# Designing a minibinder for ribosomal protein bL21c

The target is large ribosomal subunit protein bL21c.

Target sequence: MLYAIIEASGKQLWIEPGFFYDLNRIEANPGDSIFFERVLLVKNNEEILVGNPCLSRVKVEATVLRHLRAKKVLVYKMKPKKGTRLKQGHRQDLTRIMINSIHINNKVVTK

Starting binder: GEFTERALERVERELRREYPGNGEALDALFADPRLRRAMLNVLAAIARRDSEAIQRRLNELASEMKRKGFDSLIDPVIPELFFIGRNQ

A model of the two together, with the target as the first chain:
């Protein structure tokens, strides 16, 4: 019953304390604590808060777990005249984070 | 409008995909004309970027769902409306 919707790297994410998520690469080291300040919505039991566009008194605390790369997707291109295949690898750099807590008015909100 | 109706159809489709064991509850939810209107009001508020209306309409929807016995679907529905409504 406690969750938030945040905006990170132009994407919206539904997050809950105690879960981990993979986001586009964040410039931080494993073990670092970070805060997401672009919080669009928080539901705390029966109370729903919506930002305009962000909730200025809400922050989401997270810990950087590790950096990883998404699985490679192979794309074959065929040259029309020669039948030559070209392999293209595309992998996104990701950062795995653990959501520790949601803070409202500088106080940790408990489940 | 037509935009919010199409968005609601998408919300329903995504909820059925994400919660396949809840088909009867979802049928009842989306067949209720007052709950449908409440969800359309949320989507309309999102479309016009009216943050106070969005908050009010979401709290009204959640309250009405609770009153009608749809408590277990409140948390599935709210994020889906918000996500679909903001991303069209």
């Amino acid at each position: 019953m406690l969750y938030a919707i945040i905006e990170a790297s132009g994407k919206q994410l539904w997050i809950e304390p105690g879960f981990f998520y993979d986001l586009n690469r964040i410039e931080a080291n494993p073990g670092d604590s970070i805060f997401f300040e672009r919080v669009l919505l928080v539901k705390n039991n029966e109370e729903i808060l919506v930002g305009n566009p962000c909730l200025s008194r809400v922050k989401v605390e997270a810990t950087v777990l590790r950096h990883l790369r998404a699985k490679k997707v192979l794309v074959y291109k065929m040259k029309p005249k020669k039948g030559t295949r070209l392999k293209q690898g595309h992998r996104q750099d990701l950062t795995r984070i653990m959501i520790n807590s949601i803070h409202i008015n500088n106080k940790v909100v408990t489940k | 409008g037509e935009f919010t109706e199409r968005a609601l159809e998408r919300v329903e489709r995504e909820l059925r995909r994400e919660y396949p064991g809840n088909g009867e509850a979802l049928d009842a939810l989306f067949a209720d004309p007052r709950l449908r209107r409440a969800m359309l009001n949320v989507l309309a508020a999102i479309a016009r970027r009216d943050s106070e209306a969005i908050q009010r309409r979401l709290n009204e929807l959640a309250s009405e769902m609770k009153r009608k016995g749809f408590d277990s679907l409140i948390d599935p529905v709210i994020p889906e409306l918000f996500f679909i409504g903001r991303n069209q």

Every structure here is computer-generated, and every effect on binding is predicted from those models rather than measured.

Round 1. With histidine in place of the binder's Gln55, predicted binding suffers badly. The glutamine, on helix 4, rests against target Leu49 and Val50 and hydrogen-bonds to the Val50 backbone. Histidine still touches Val50 but bonds to the Ile48 backbone instead, while binder Asn59 loses its own bond there and binder Ile78 loses contact with Ile48. The rigid ring probably disturbs how the helix meets this strand.

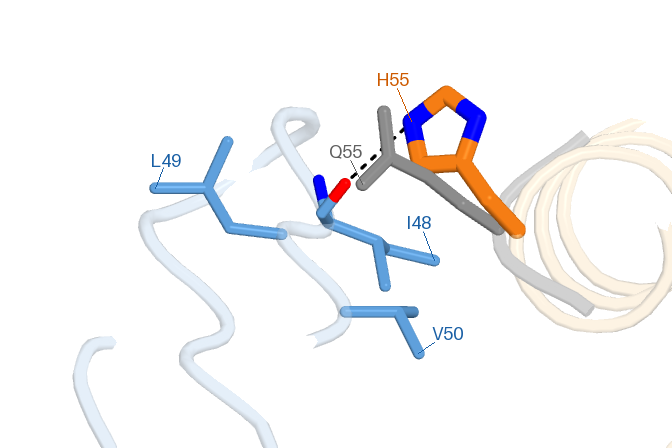
Histidine in place of Gln55 near target Ile48, Leu49 and Val50, with the old side chain gray, the new one orange and the target's residues blue. In every panel, a dashed line is a polar contact in that particular model; only those that persist from model to model count as bonds in the text.

Round 2. Isoleucine in place of the binder's Phe82 seems highly unfavorable to modelled binding. From helix 5, the phenylalanine lies against a hydrophobic cluster of target Ile5, Leu40 and Leu41. The variant has no reliable placement on the target, suggesting that a shorter, branched side chain cannot stand in for the broad ring.

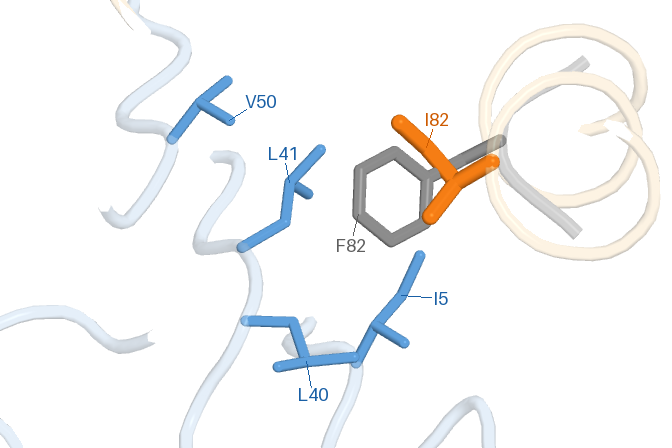
Isoleucine in place of Phe82, with target Ile5, Leu40, Leu41 and Val50.

Round 3. Tyrosine in place of the binder's Ile54 brings a large predicted impairment. The isoleucine, on helix 4, makes a nonpolar contact with target Val50. With tyrosine the model cannot settle on a bound arrangement, perhaps because the ring needs more room than this spot offers.

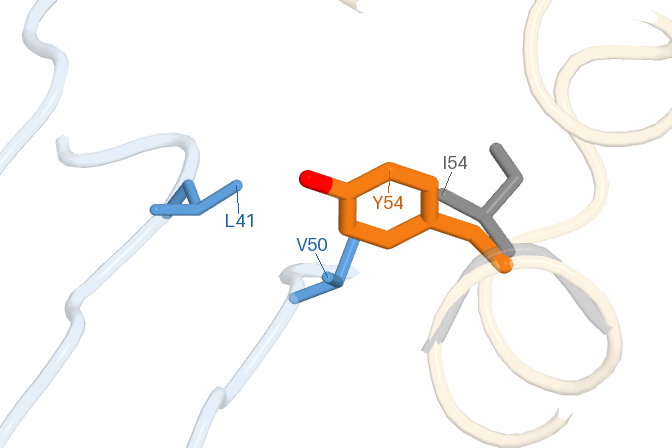
Tyrosine in place of Ile54, laid onto the earlier design's pose, with target Leu41 and Val50.

Round 4. With aspartate in place of the binder's Leu58, expected binding falls sharply. Leucine sits against target Ile48, one greasy side chain on another, and the variant yields no convincing complex. Burying a charge beside Ile48 would mean stripping away its water with little in return, a likely reason for the loss.

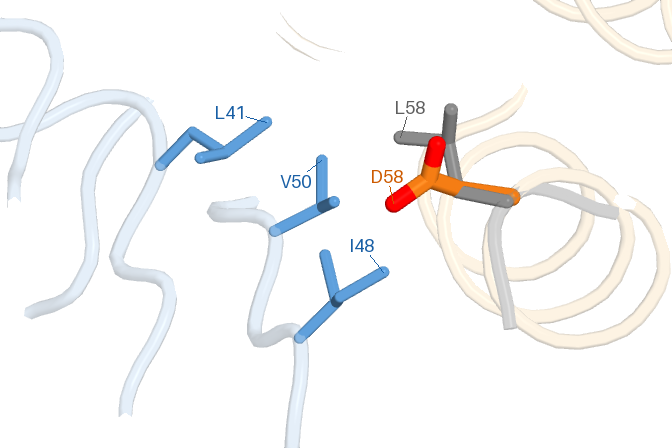
Aspartate in place of Leu58, laid onto the earlier design's pose, with target Leu41, Ile48 and Val50.

Round 5. Glycine in place of the binder's Arg49 appears favorable to predicted binding. Neither residue keeps a steady hold on the target from this loop, so contacts do not explain the gain. Glycine may simply let the loop turn more easily ahead of helix 4. This variant becomes the working design.

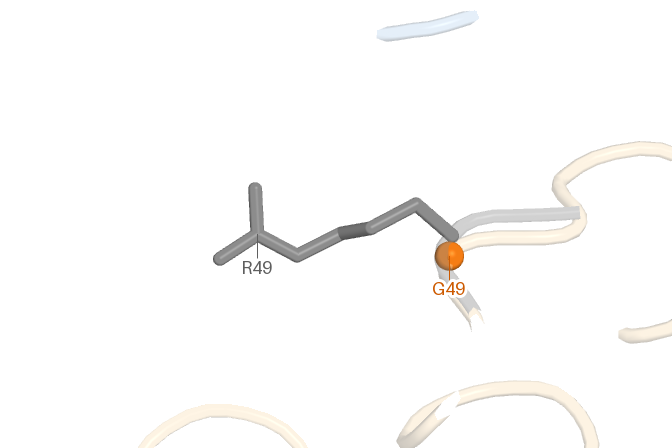
Glycine in place of Arg49, with no target residue close enough to be drawn.

Round 6. Leucine in place of the binder's Ile54, asparagine in place of Gln55 and isoleucine in place of Phe83 together give a severe predicted impairment. Leu54 and Asn55 both touch target Val50, but the shorter asparagine loses the backbone hydrogen bond and the contact with Leu49. Ile83 only grazes target Ile5, Gln12 and Trp14, where phenylalanine sits snugly in the working design. Binder Asn59 and Ile78 lose the same Ile48 interactions as in round 1. That echo points toward position 55, though no substitution is isolated.

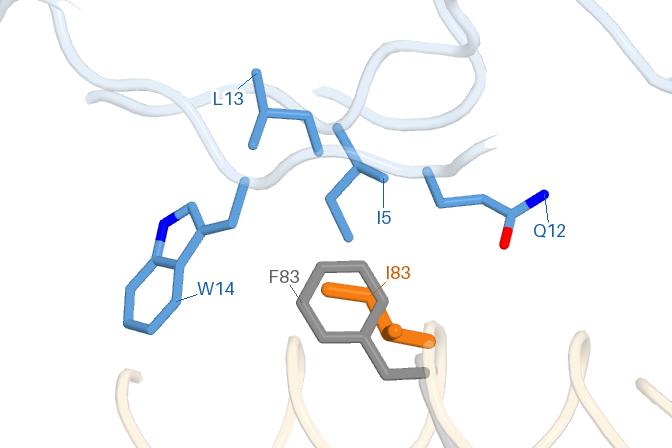
Isoleucine in place of Phe83, with target Ile5, Gln12, Leu13 and Trp14.

Round 7. With methionine in place of the binder's Phe83, predicted binding improves. Methionine keeps the contacts with target Ile5 and Gln12 and gives up Trp14. Binder Arg86 now leans on Gln12 and hydrogen-bonds to it, while binder Ile78 leaves target Lys43. A slim, flexible side chain may make room for that polar contact while still covering Ile5. Met83 joins Gly49 in the working design.

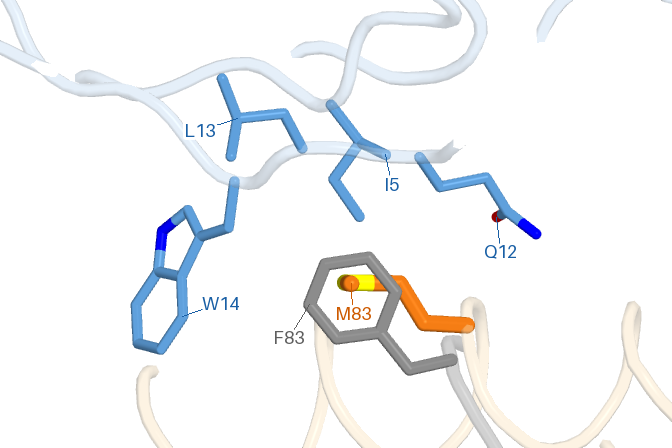
Methionine in place of Phe83, with target Ile5, Gln12, Leu13 and Trp14.

Round 8. Leucine in place of the binder's Phe82 looks very unfavorable to computed binding. Like isoleucine, it leaves the binder without a dependable docking position. Both are hydrophobic, so the patch of target Ile5, Leu40 and Leu41 seems to need phenylalanine's size or flat shape as well.

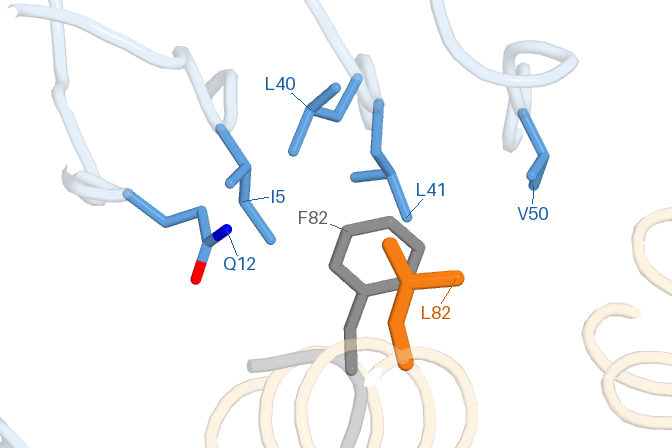
Leucine in place of Phe82, with target Ile5, Gln12, Leu40, Leu41 and Val50.

Round 9. Tyrosine in place of the binder's Gln55, glutamine in place of Lys66 and histidine in place of Met83 add up to a large predicted impairment. The original residues supply the bond to the target's Val50 backbone, a salt bridge with Glu46, and contact with Ile5 and Gln12, respectively. No trustworthy complex emerges, and the blame cannot be divided, although neutral glutamine could not preserve the salt bridge.

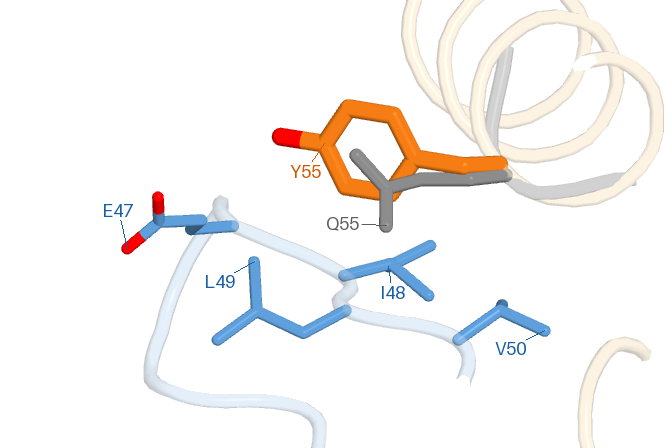
Tyrosine in place of Gln55, laid onto the earlier design's pose, with target Glu47, Ile48, Leu49 and Val50.

Round 10. With serine in place of the binder's Ala62, asparagine in place of Asp75 and alanine in place of Phe82, predicted binding suffers heavily. Ala62 only brushes target Ile48, while Asp75 lies against Met1 and Tyr3 and pairs with the charge of Lys43. The variant's position on the target is uncertain. Given rounds 2 and 8, removing the Phe82 ring could be enough, so little can be concluded about the other substitutions.

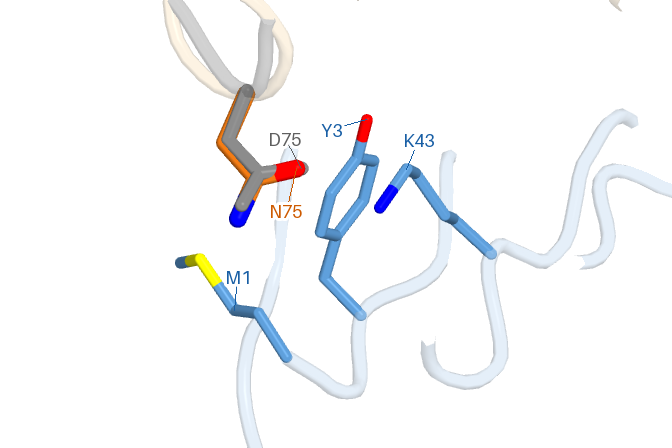
Asparagine in place of Asp75, laid onto the earlier design's pose, with target Met1, Tyr3 and Lys43.

Round 11. Histidine in place of the binder's Asn59 seems inconsequential for predicted binding. Both residues touch target Ile48 and hydrogen-bond to its backbone, so the ring apparently does the amide's job. Nearby contacts reshuffle, with binder Gln55 moving from target Leu49 to Ile48, for example. The working design keeps Asn59.

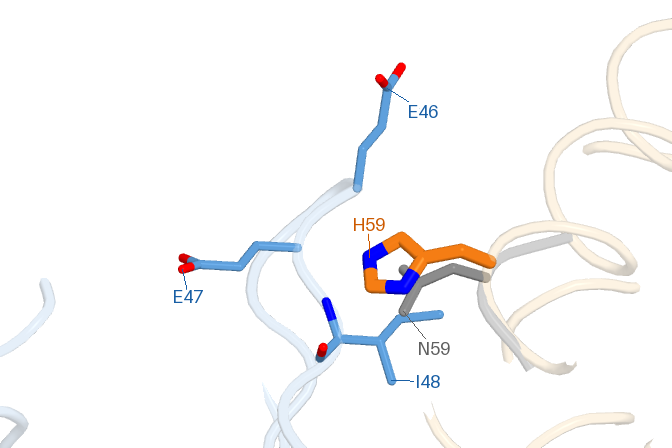
Histidine in place of Asn59, with target Glu46, Glu47 and Ile48.

Round 12. Lysine in place of the binder's Arg86 is a probable wash in the model. Lysine hardly reaches target Gln12 and loses arginine's hydrogen bond, while binder Met83 picks up target Trp14. Either these changes offset each other or the bond is worth little, which cautions against crediting it for round 7. Arg86 stays.

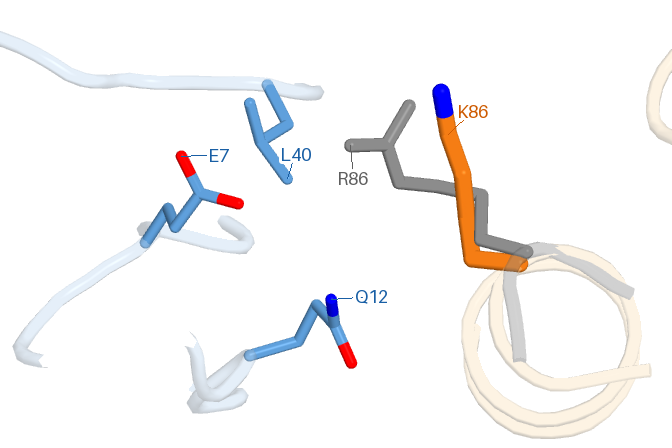
Lysine in place of Arg86, with target Glu7, Gln12 and Leu40.

Round 13. With lysine in place of the binder's Ser51, predicted binding suffers. The serine, on helix 4, hydrogen-bonds to target Asn52 and the backbone of Gly51. Lysine lies along Val50, Gly51 and Asn52 without those bonds. A long, charged side chain may be awkward to accommodate so close to this target loop.

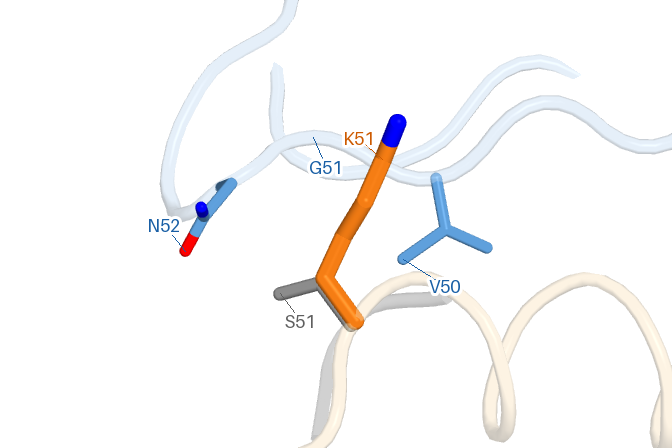
Lysine in place of Ser51, with target Val50, Gly51 and Asn52.

Round 14. Histidine in place of the binder's Arg16, threonine in place of Ile54 and lysine in place of Pro76 together appear favorable to predicted binding. Position 16, on helix 1, has no lasting target contact before or after. Threonine, branched like isoleucine but smaller, stays against target Val50, and Lys76 gives up proline's faint touch on target Trp14. Binder Asp75 gains a hydrogen bond to target Tyr3 and closer contact with Lys43, and binder Arg86 reaches target Leu40. Helix 5 may be seated better, but no single substitution can take the credit. All three enter the working design.

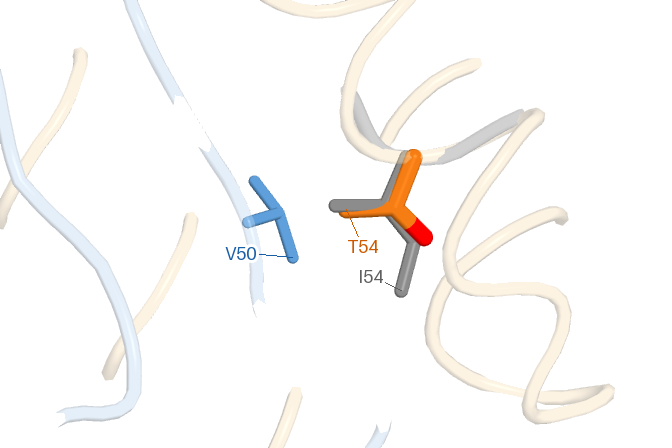
Threonine in place of Ile54, with target Val50.

Round 15. Alanine in place of the binder's Ser51 makes little predicted difference. It touches target Asn52 but cannot form serine's hydrogen bonds, so those bonds look dispensable. The trouble with lysine in round 13 is therefore more likely its bulk or charge. Ser51 is retained.

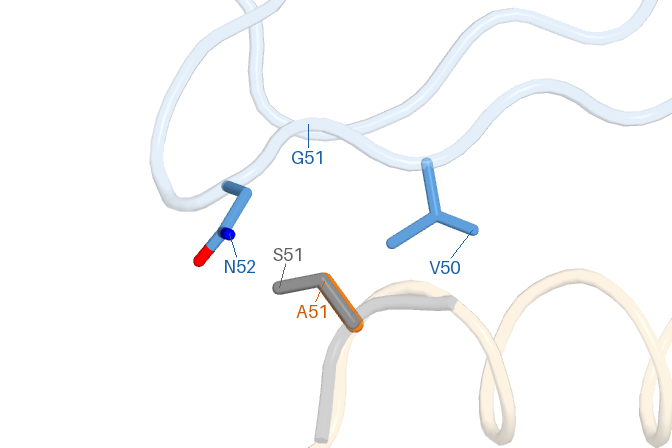
Alanine in place of Ser51, with target Val50, Gly51 and Asn52.

Round 16. With valine in place of the binder's Pro79, predicted binding is essentially unaffected. Valine keeps proline's contacts with target Tyr3 and Trp14 and adds Ile5. Binder Asn87 gains a hydrogen bond to target Gln12 as Arg86 and the Met83 backbone lose theirs, and binder Ile78 regains target Lys43. The gains and losses seem to cancel, and Pro79 stays.

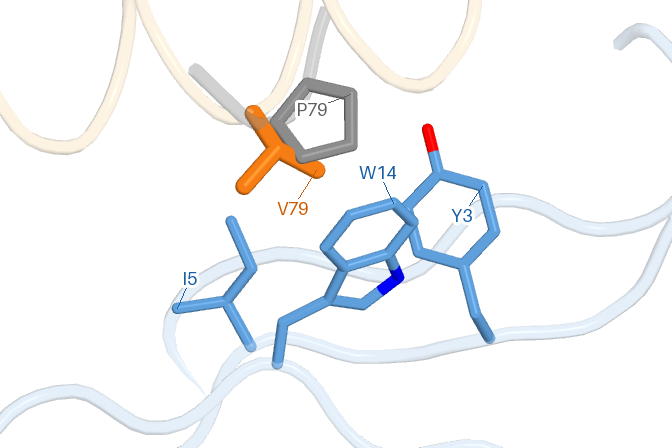
Valine in place of Pro79, with target Tyr3, Ile5 and Trp14.

The best design overall is the one from round 14, carrying His16, Gly49, Thr54, Lys76 and Met83. Its modelled interface is confident, and it is predicted to bind far better than the starting binder.

Final binder: GEFTERALERVERELHREYPGNGEALDALFADPRLRRAMLNVLAAIARGDSEATQRRLNELASEMKRKGFDSLIDKVIPELFMIGRNQ

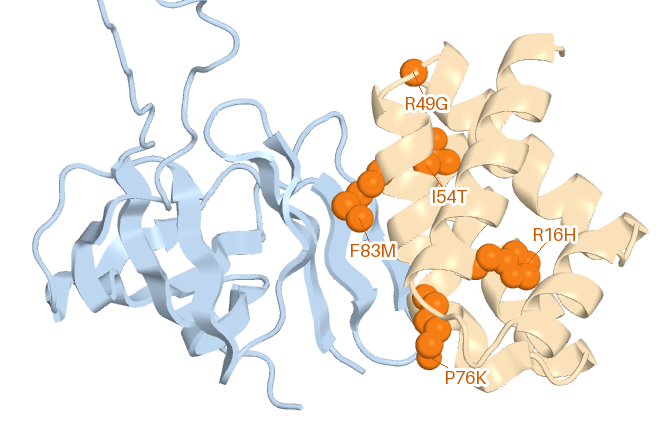
The whole final complex, with the target pale blue, the binder pale orange and the side chains that differ from the start as orange spheres.

The predictions favor a binder that meets this target with helices 4 and 5. On helix 4, they favor Gln55 and either asparagine or histidine at 59, bonding to the target backbone at Val50 and Ile48, with hydrophobic Leu58 against Ile48. Position 51 suits a small residue, and 54 a compact one such as isoleucine or threonine. Glycine is preferred at 49, in the preceding loop.

On helix 5, the predictions favor phenylalanine at 82 over target Ile5, Leu40 and Leu41, flexible methionine at 83, and a small nonpolar residue at 79 beside target Tyr3 and Trp14. Arginine or lysine will do at 86. The salt bridges from binder Lys66 to target Glu46 and binder Asp75 to target Lys43 persist, though neither is tested alone. The substitutions to avoid, going by the models, are smaller aliphatic residues at 82, aspartate at 58, tyrosine at 54, lysine at 51, and anything at 55 that gives up the bond to the target's Val50 backbone.